A binder for this site has to cover a helix that mixes greasy, polar and charged side chains, and then reach across to neighbouring loops and strands that carry charges of both signs. Burying the greasy groups is generally favorable, but every polar group buried alongside them loses its water and needs a new partner. The target is a structural protein from an unclassified Caudoviricetes virus, possibly just one domain of it.

Target sequence: MSSLPEVKDALYSHLLTLWADKTPVVLDNEANNSEPAEWIRAVIIPLDGAQTTLGRRGNRKYTRAGTIIVSVFTKRGEGSAQADKWAEEIRGMFEGNRVGPAWFLECEVRSIGEDGSYYQVNVDCTFNYEEMK

Starting antibody Fv: VH: EVQLQESGAELVRPGTSVKMSCKAAGYSFKNYFMGWVKQRPGHGLEWIGDIFPYLGFINYNEKFKGKATLTADTSSSTAYMQLSSLTSEDSALYYCARGSPKAYGTFDYWGQGTLVTVSA VL: DIVMTQSPASLSASVGETVTITCRASENIYDYLTWYQQKQGKSPQLLVYNADNLEEGVPSRFSGSGSGTQFSLKINSLQPEDFGSYYCQHNSYYPTTFGTGTKLEIK

A model of the two together, with the target as the first chain:
């Protein structure tokens, strides 16, 4: 059983290991003032869960849900191919997999389009984990 | 080629501390978990904890909280473990091991081990 | 903590035989089961992850199976280099724990 901070650790560590410094990575809405040519951003959004067992305090099992959203930013005006390729790589890191304490369901890849200096694609991946309280 | 080189054997007195090192080469040290595992003859393997150097995240087995302290230095690609308040129960072979990217919480490359002997 | 119990604790077999060692978890760990081989005087080496995935470079005579609480490692056509100790490990949640070990001796 795991807490949200432990789940965040696992998911961000997994992303960083597999991304292997391919681009700069920004986590949890940290400021990024460097203006790199290409980069990704990841944010975890927790959702409410349901208690799945009865018990005294500290022995109640909850199934929690959350979403990790990975945004891929590539250079504007150069088409979508690199962003789409990277989005599919990111989908493969999560969709249908177990990552530490989390089980991933499906991921959705959504093209956001051009915004400012970048072309953007999002990968939204839903996961569950269990927590004892 | 991934390589993990641990520091040499230690002969120490009860009640003291020891700090051992694990120097990594051949991969991006900061982006992988580094775990530590205890092995005593006839007692198998015990997971002590792990650290993700880039984020500074550390997980401990509750049995080793207060006993083990994990740190990492990304500039030298070296992980460290300090054991405090040593007793004869701490005499063991200690491995560092790299977290596998294929299965979270498992270890794909291991150091050669650091033998710690606690003797009065 | 999840208790991992291996059987047999030790086993003797001849070259060319097929052997199976088992690992039992005290609660459901799905397929979050890993096997290691440790030869005498050496560090452990990863053999199988996620119950049935063979690590790169491991001979195909090794195979893993199982899910839930019961798991097996099978070695077909045992070779002299296969002797040593075998450990299972769960990675379902913290703390990860290792099995009690199985020592494989070649006759």
């Amino acid at each position: 059983m795991s807490s949200l901070p432990e789940v965040k650790d696992a998911l961000y560590s997994h992303l960083l290991t597999l991304w292997a410094d391919k681009t700069p990575v920004v986590l949890d809405n940290e400021a990024n003032n460097s203006e790199p040519a290409e980069w990704i951003r990841a944010v975890i959004i927790p959702l409410d869960g349901a208690q799945t067992t009865l018990g005294r305090r500290g022995n109640r099992k909850y199934t929690r849900a959350g979403t990790i959203i990975v945004s891929v930013f590539t250079k504007r005006g150069e088409g979508s191919a690199q962003a789409d390729k990277w989005a599919e790589e990111i989908r493969g890191m999560f969709e249908g997999n177990r990552v530490g304490p989390a089980w991933f369901l499906e991921c959705e890849v959504r093209s956001i389009g051009e915004d400012g200096s970048y072309y953007q694609v999002n990968v939204d991946c839903t996961f569950n984990y269990e927590e004892m309280k | 080629e991934v390589q993990l080189q641990e520091s040499g054997a230690e002969l120490v007195r009860p009640g003291t501390s020891v700090k051992m090192s694990c120097k990594a080469a051949g991969y991006s040290f900061k982006n992988y978990f580094m775990g530590w595992v205890k092995q005593r003859p006839g007692h198998g393997l015990e997971w002590i904890g792990d650290i993700f150097p880039y984020l500074g995240f550390i997980n401990y087995n509750e049995k080793f909280k207060g006993k083990a302290t994990l740190t990492a230095d990304t500039s030298s690609s070296t992980a460290y473990m300090q054991l405090s308040s040593l007793t004869s129960e701490d005499s063991a072979l200690y491995y560092c091991a790299r977290g596998s990217p294929k299965a979270y919480g498992t270890f794909d490359y291991w150091g050669q081990g650091t033998l710690v002997t606690v003797s009065a | 903590d999840i208790v991992m119990t291996q059987s047999p604790a030790s086993l003797s077999a001849s070259v060319g035989e097929t052997v199976t060692i088992t690992c039992r978890a005290s609660e459901n760990i799905y397929d979050y089961l890993t096997w290691y081989q440790q030869k005498q005087g050496k560090s452990p080496q990863l053999l199988v992850y996620n119950a049935d995935n063979l690590e790169e470079g491991v001979p195909s005579r090794f195979s893993g199976s199982g899910s839930g609480t019961q798991f097996s490692l099978k070695i077909n056509s045992l070779q002299p280099e296969d002797f040593g100790s075998y450990y299972c490990q769960h990675n379902s949640y913290y703390p990860t724990t290792f099995g009690t070990g199985t020592k494989l001796e070649i006759k």

All structures and binding effects here are model predictions, and experiments might show something different. Numbering runs sequentially along each chain, without an antibody scheme. Residues marked heavy or light belong to the antibody, and their partners belong to the target.

At the start, heavy CDR-H1 and CDR-H2 lie along the target helix from Asp9 to Thr17 and reach Asp21 in the loop beyond. Heavy CDR-H3 meets Ala10 and Gly100, while light CDR-L1 rests on Arg98. Each step tests a replacement against the best design so far, called the working design.

Judged against the working design, light p.Ser92Asp is predicted to diminish binding. This CDR-L3 serine only grazes target Gly100, and with aspartate the complex cannot be placed reliably. A carboxylate may be costly to strip of water here, though so faint a contact explains little. Serine stays.

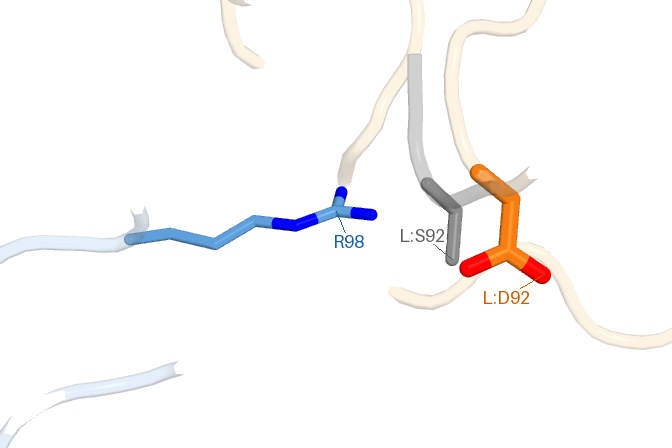
Light p.Ser92Asp near target Arg98, with the old side chain gray, the new one orange and target residues blue. Dashes in these pictures mark polar contacts in a single prediction; a bond that most other predictions lack is treated as absent in the text.

Given heavy p.Pro101Leu, the model expects weaker binding. The proline, in CDR-H3, brushes target His14, Thr17 and Leu18; the leucine variant yields no dependable pose. Proline restricts its own backbone, so its value may lie in shaping the loop. It is retained.

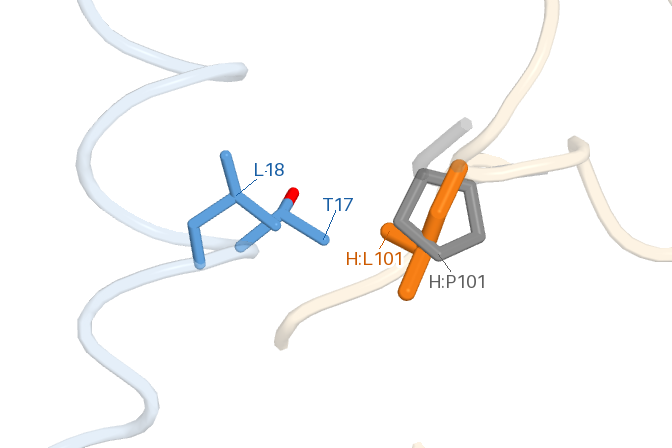
Heavy p.Pro101Leu beside target Thr17 and Leu18.

In our screen, heavy p.Tyr104Gln is predicted to weaken binding. This CDR-H3 tyrosine lies against target Ala10 and Gly100, and without it the docking becomes uncertain. Such small residues leave room for a broad ring to lie close, a fit that flexible, polar glutamine probably cannot reproduce. Tyrosine remains.

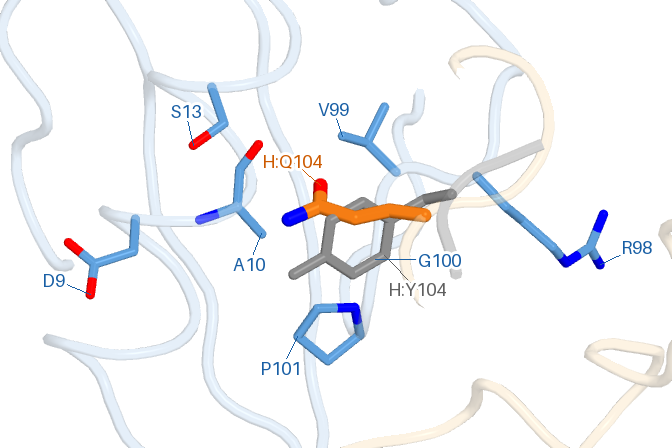
Heavy p.Tyr104Gln among target residues including Ala10, Ser13, Arg98 and Gly100.

Compared with the working design, light p.Tyr32Phe confers essentially no change in predicted binding. The CDR-L1 tyrosine rests on target Arg98 and hydrogen-bonds to Trp103. Phenylalanine keeps the packing and loses the bond, which suggests that the ring matters more than its hydroxyl. With nothing gained, tyrosine is kept.

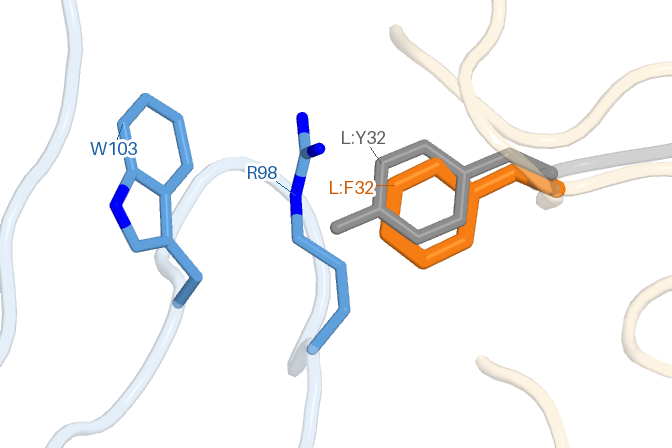
Light p.Tyr32Phe with target Arg98 and Trp103.

With light p.Tyr93Ile, the model expects diminished binding. The tyrosine, in CDR-L3, has only a glancing contact with target Met1, yet the isoleucine variant has no trustworthy pose. That contact hardly accounts for the loss, and the ring may instead support the antibody's own loops. The replacement is dropped.

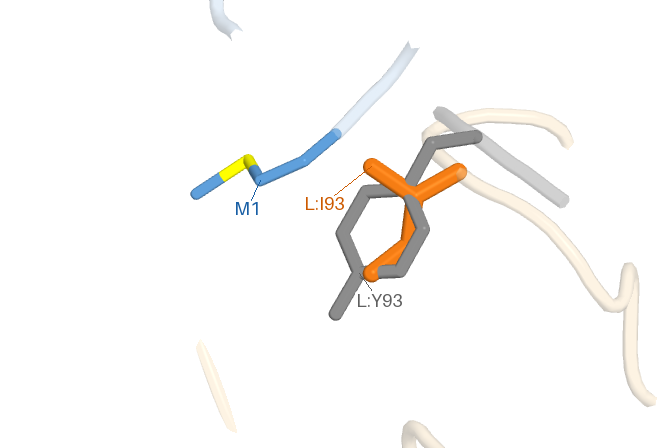
Light p.Tyr93Ile near target Met1, with the variant laid onto the earlier design's pose.

Heavy p.Tyr32Thr is computed to weaken binding. This CDR-H1 tyrosine leans on target Thr17 in the helix, and threonine leaves the complex poorly defined. A short, branched side chain probably cannot fill the space that the ring occupies. The working design is unchanged.

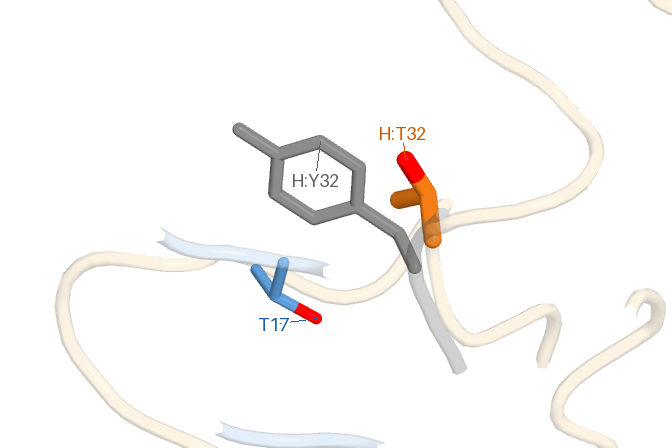
Heavy p.Tyr32Thr next to target Thr17.

Set against the working design, heavy p.Lys30Arg confers improved predicted binding. Both lysine and arginine form a salt bridge from CDR-H1 to target Asp21. Arginine's flat guanidinium group offers more hydrogen-bond donors and a little more reach, so it may meet the carboxylate with better geometry. Heavy Arg30 joins the working design.

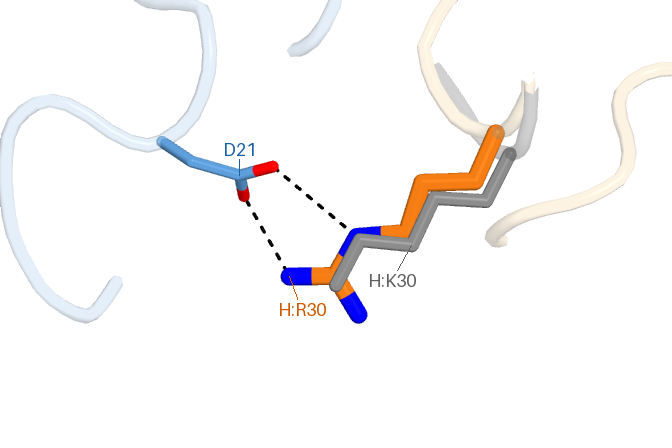
Heavy p.Lys30Arg with target Asp21.

Given light p.Tyr30Asp, the model expects much weaker binding. In the working design this CDR-L1 tyrosine hydrogen-bonds to Glu130 on a target strand; with aspartate, no convincing arrangement emerges. Exchanging a long donor for a short acid plausibly removes the bond and brings like charges together. Tyrosine stays.

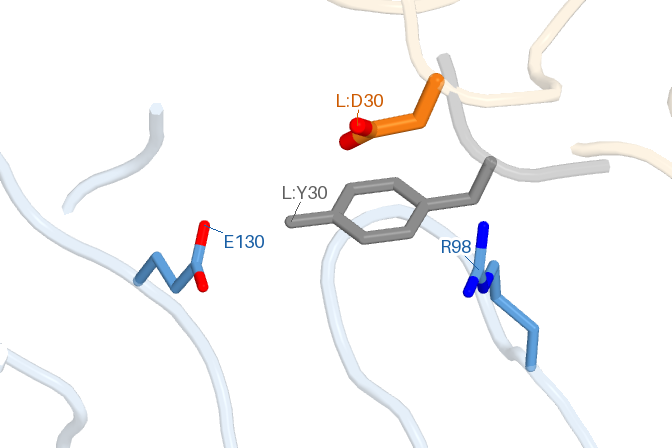
Light p.Tyr30Asp near target Arg98 and Glu130.

In our screen, heavy p.Asn31Leu is predicted to strengthen binding. The CDR-H1 asparagine contacts target Leu16, hydrogen-bonds to Asp21 and makes a backbone hydrogen bond with Thr17. Leucine gives up the Asp21 bond, keeps the other two interactions and adds packing against Ala20. Covering this nonpolar patch seems worth more than the lost bond, perhaps because heavy Arg30 already partners Asp21. Heavy Leu31 is carried forward.

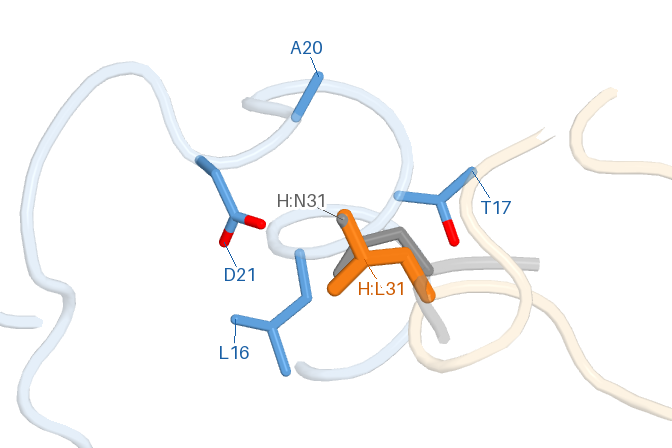
Heavy p.Asn31Leu among target Leu16, Thr17, Ala20 and Asp21.

Judged against the working design, heavy p.Phe57Ile confers a large predicted improvement in binding. Old and new side chains both sit against target Asp9 from CDR-H2, so the contacts do not explain the gain. Possibly the smaller isoleucine fits the helix more easily, or spares the carboxylate an electron-rich aromatic face. Heavy Ile57 is adopted.

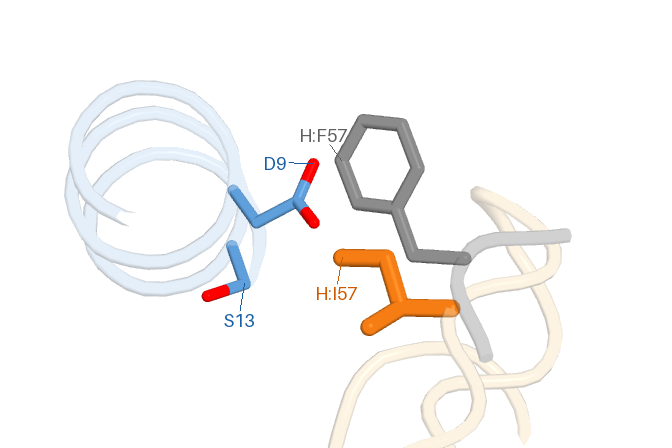
Heavy p.Phe57Ile beside target Asp9 and Ser13.

Given heavy p.Pro101Leu, now on this updated working design, the model expects greatly diminished binding. This time there is a pose: leucine presses against target Thr17 and Leu18, which proline only skims along with His14. Elsewhere, light Tyr30 regains a hydrogen bond to Glu130 that the current working design lacks. More contact evidently need not help, and both results fit a CDR-H3 that depends on proline's rigidity or compactness. Proline stays.

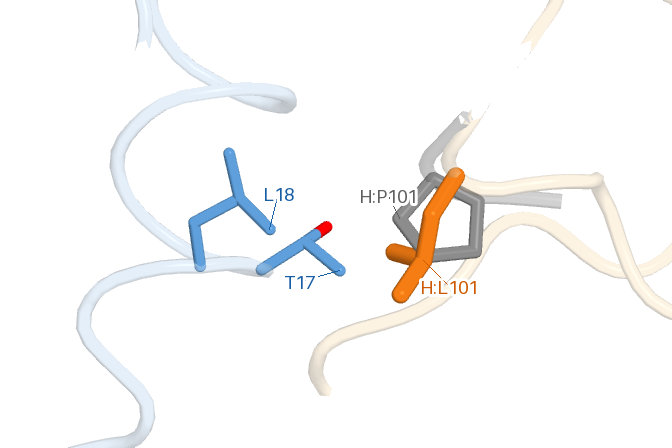
Heavy p.Pro101Leu against target Thr17 and Leu18.

Heavy p.Tyr32His is predicted to leave binding about the same. Histidine rests on target Thr17 just as tyrosine does. Taken with the earlier threonine result, this suggests that the position needs a flat ring but is flexible about which one. The working design keeps tyrosine.

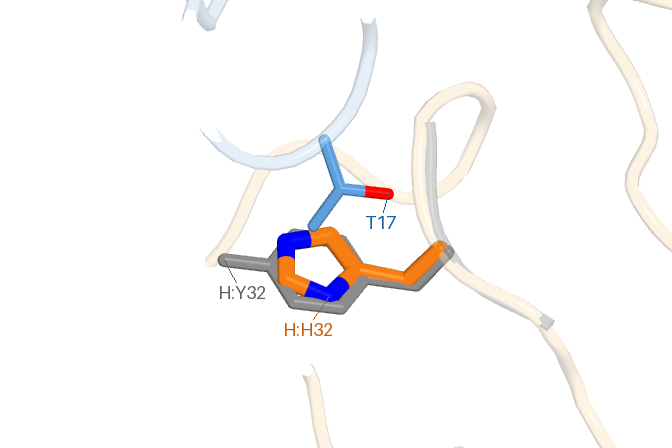
Heavy p.Tyr32His next to target Thr17.

Relative to the working design, heavy p.Lys102Asp confers no appreciable change in predicted binding. Neither side chain at this CDR-H3 position keeps a steady hold on the target, which probably explains why reversing the charge is tolerated. The bond from light Tyr30 to Glu130 appears again, without net benefit. Lysine remains.

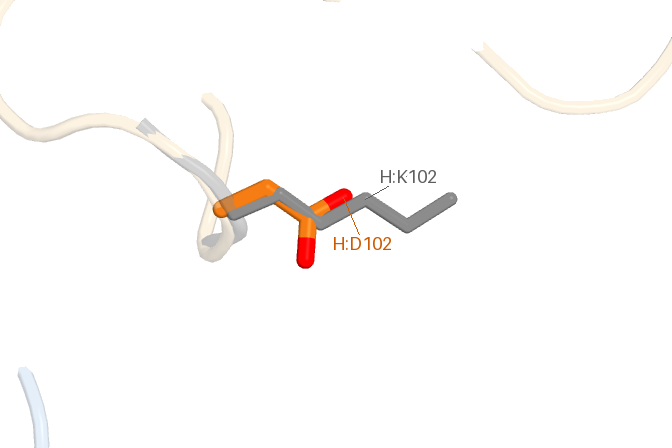
Heavy p.Lys102Asp, with no target residue close enough to be drawn.

With heavy p.Ser28Thr, the model expects largely unaltered binding. Serine, in CDR-H1, has no lasting target contact, and threonine only just reaches Asp21. Light Tyr30 also bonds to Glu130 in this variant. An extra methyl group at the rim presumably buries too little to matter, and serine is retained.

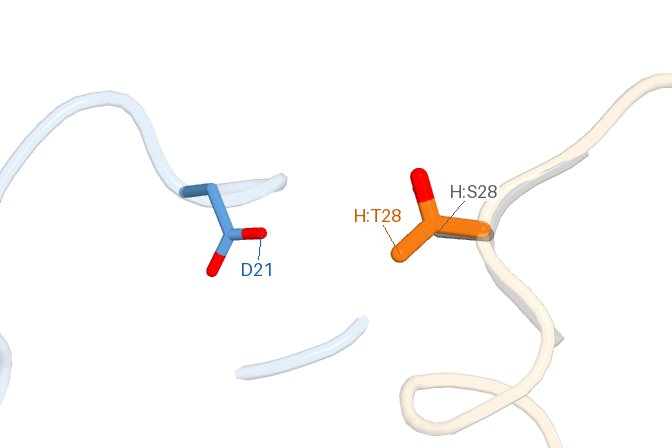
Heavy p.Ser28Thr near target Asp21.

In our screen, light p.Tyr93Arg is predicted to weaken binding. Arginine lies against target Met1 more fully than tyrosine does, and the light Tyr30 bond to Glu130 is present, so the contacts do not account for the decline. Since isoleucine also fares worse here, a structural role for the ring remains plausible. Tyrosine stays.

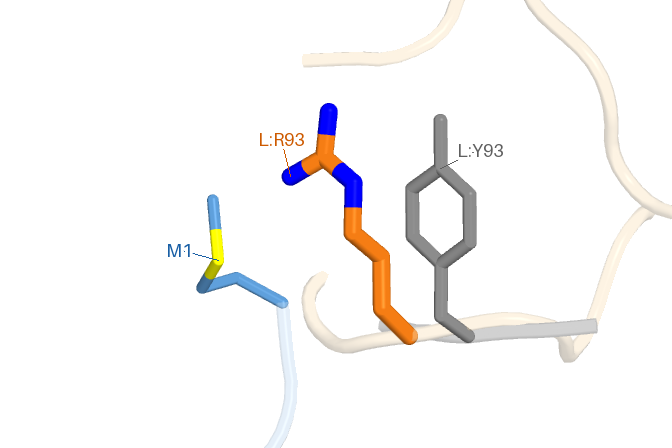
Light p.Tyr93Arg beside target Met1.

Judged against the working design, heavy p.Arg30Asn is predicted to diminish binding sharply. Arginine forms the salt bridge to target Asp21, whereas the short, neutral asparagine cannot, and its complex has no reliable pose. Together with the lysine comparison, this points to a need for both positive charge and reach. Arginine is kept.

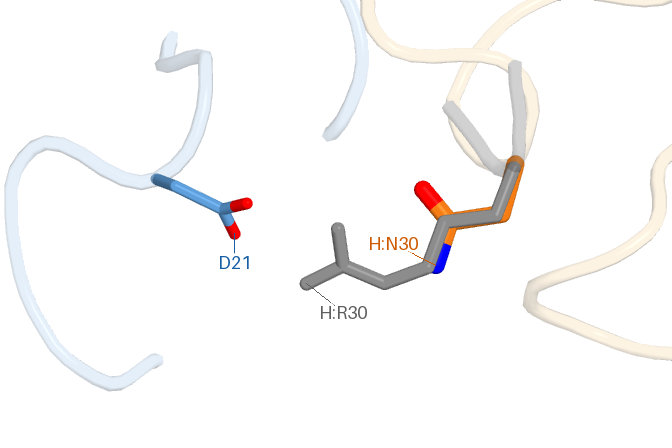
Heavy p.Arg30Asn near target Asp21, with the variant laid onto the earlier design's pose.

Given light p.Tyr32Glu, the model expects far weaker binding. Tyrosine packs against target Arg98, but glutamate does not take over that partner. The antibody adopts a different pose, in which the glutamate forms salt bridges with target Arg57 and Arg60. As phenylalanine is tolerated here, the ring likely helps hold the original orientation, and the new ion pairs do not compensate. The replacement is discarded.

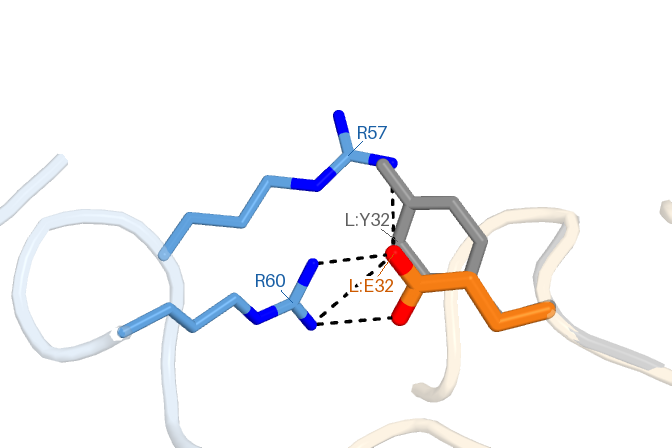
Light p.Tyr32Glu with target Arg57 and Arg60, the old binder laid onto the new pose.

The best design overall carries heavy p.Lys30Arg/p.Asn31Leu/p.Phe57Ile and the original light chain. Its predicted binding is far better than that of the starting antibody, and its interface is modelled with confidence.

Final antibody Fv: VH: EVQLQESGAELVRPGTSVKMSCKAAGYSFRLYFMGWVKQRPGHGLEWIGDIFPYLGIINYNEKFKGKATLTADTSSSTAYMQLSSLTSEDSALYYCARGSPKAYGTFDYWGQGTLVTVSA VL: DIVMTQSPASLSASVGETVTITCRASENIYDYLTWYQQKQGKSPQLLVYNADNLEEGVPSRFSGSGSGTQFSLKINSLQPEDFGSYYCQHNSYYPTTFGTGTKLEIK

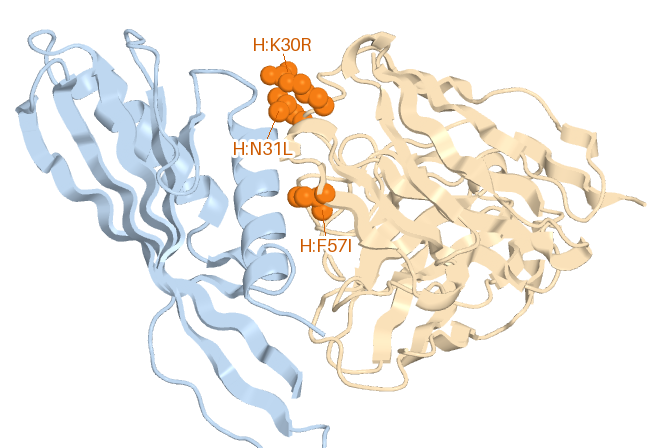
The whole final complex, with the target pale blue, the antibody pale orange and side chains that differ from the start as orange spheres.

For this target, the predictions favor a mostly nonpolar cover over the helix with a charged anchor at its end. Target Asp21 calls for a long positive side chain at heavy 30, preferably arginine. Beside it, leucine suits heavy 31, covering Ala20 while its backbone bonds to Thr17. Against Asp9, heavy 57 does much better with isoleucine than phenylalanine. Heavy Phe33, Phe52, Tyr54 and Leu55 together cover Tyr12, Ser13 and Leu16, although no step tests them.

Rings are favored at heavy 32 against Thr17, at heavy 104 over Ala10 and Gly100, and at light 32 on Arg98, which also makes a backbone hydrogen bond with light Ser92 in the final model. Heavy Pro101, light Tyr30 and light Tyr93 are best preserved despite their sparse or intermittent contacts, while heavy 28 and 102 tolerate the replacements tried. The predictions argue against acids at light 30, 32 and 92, against a short neutral residue facing Asp21, and against trading these rings or the proline for side chains that merely promise more contact.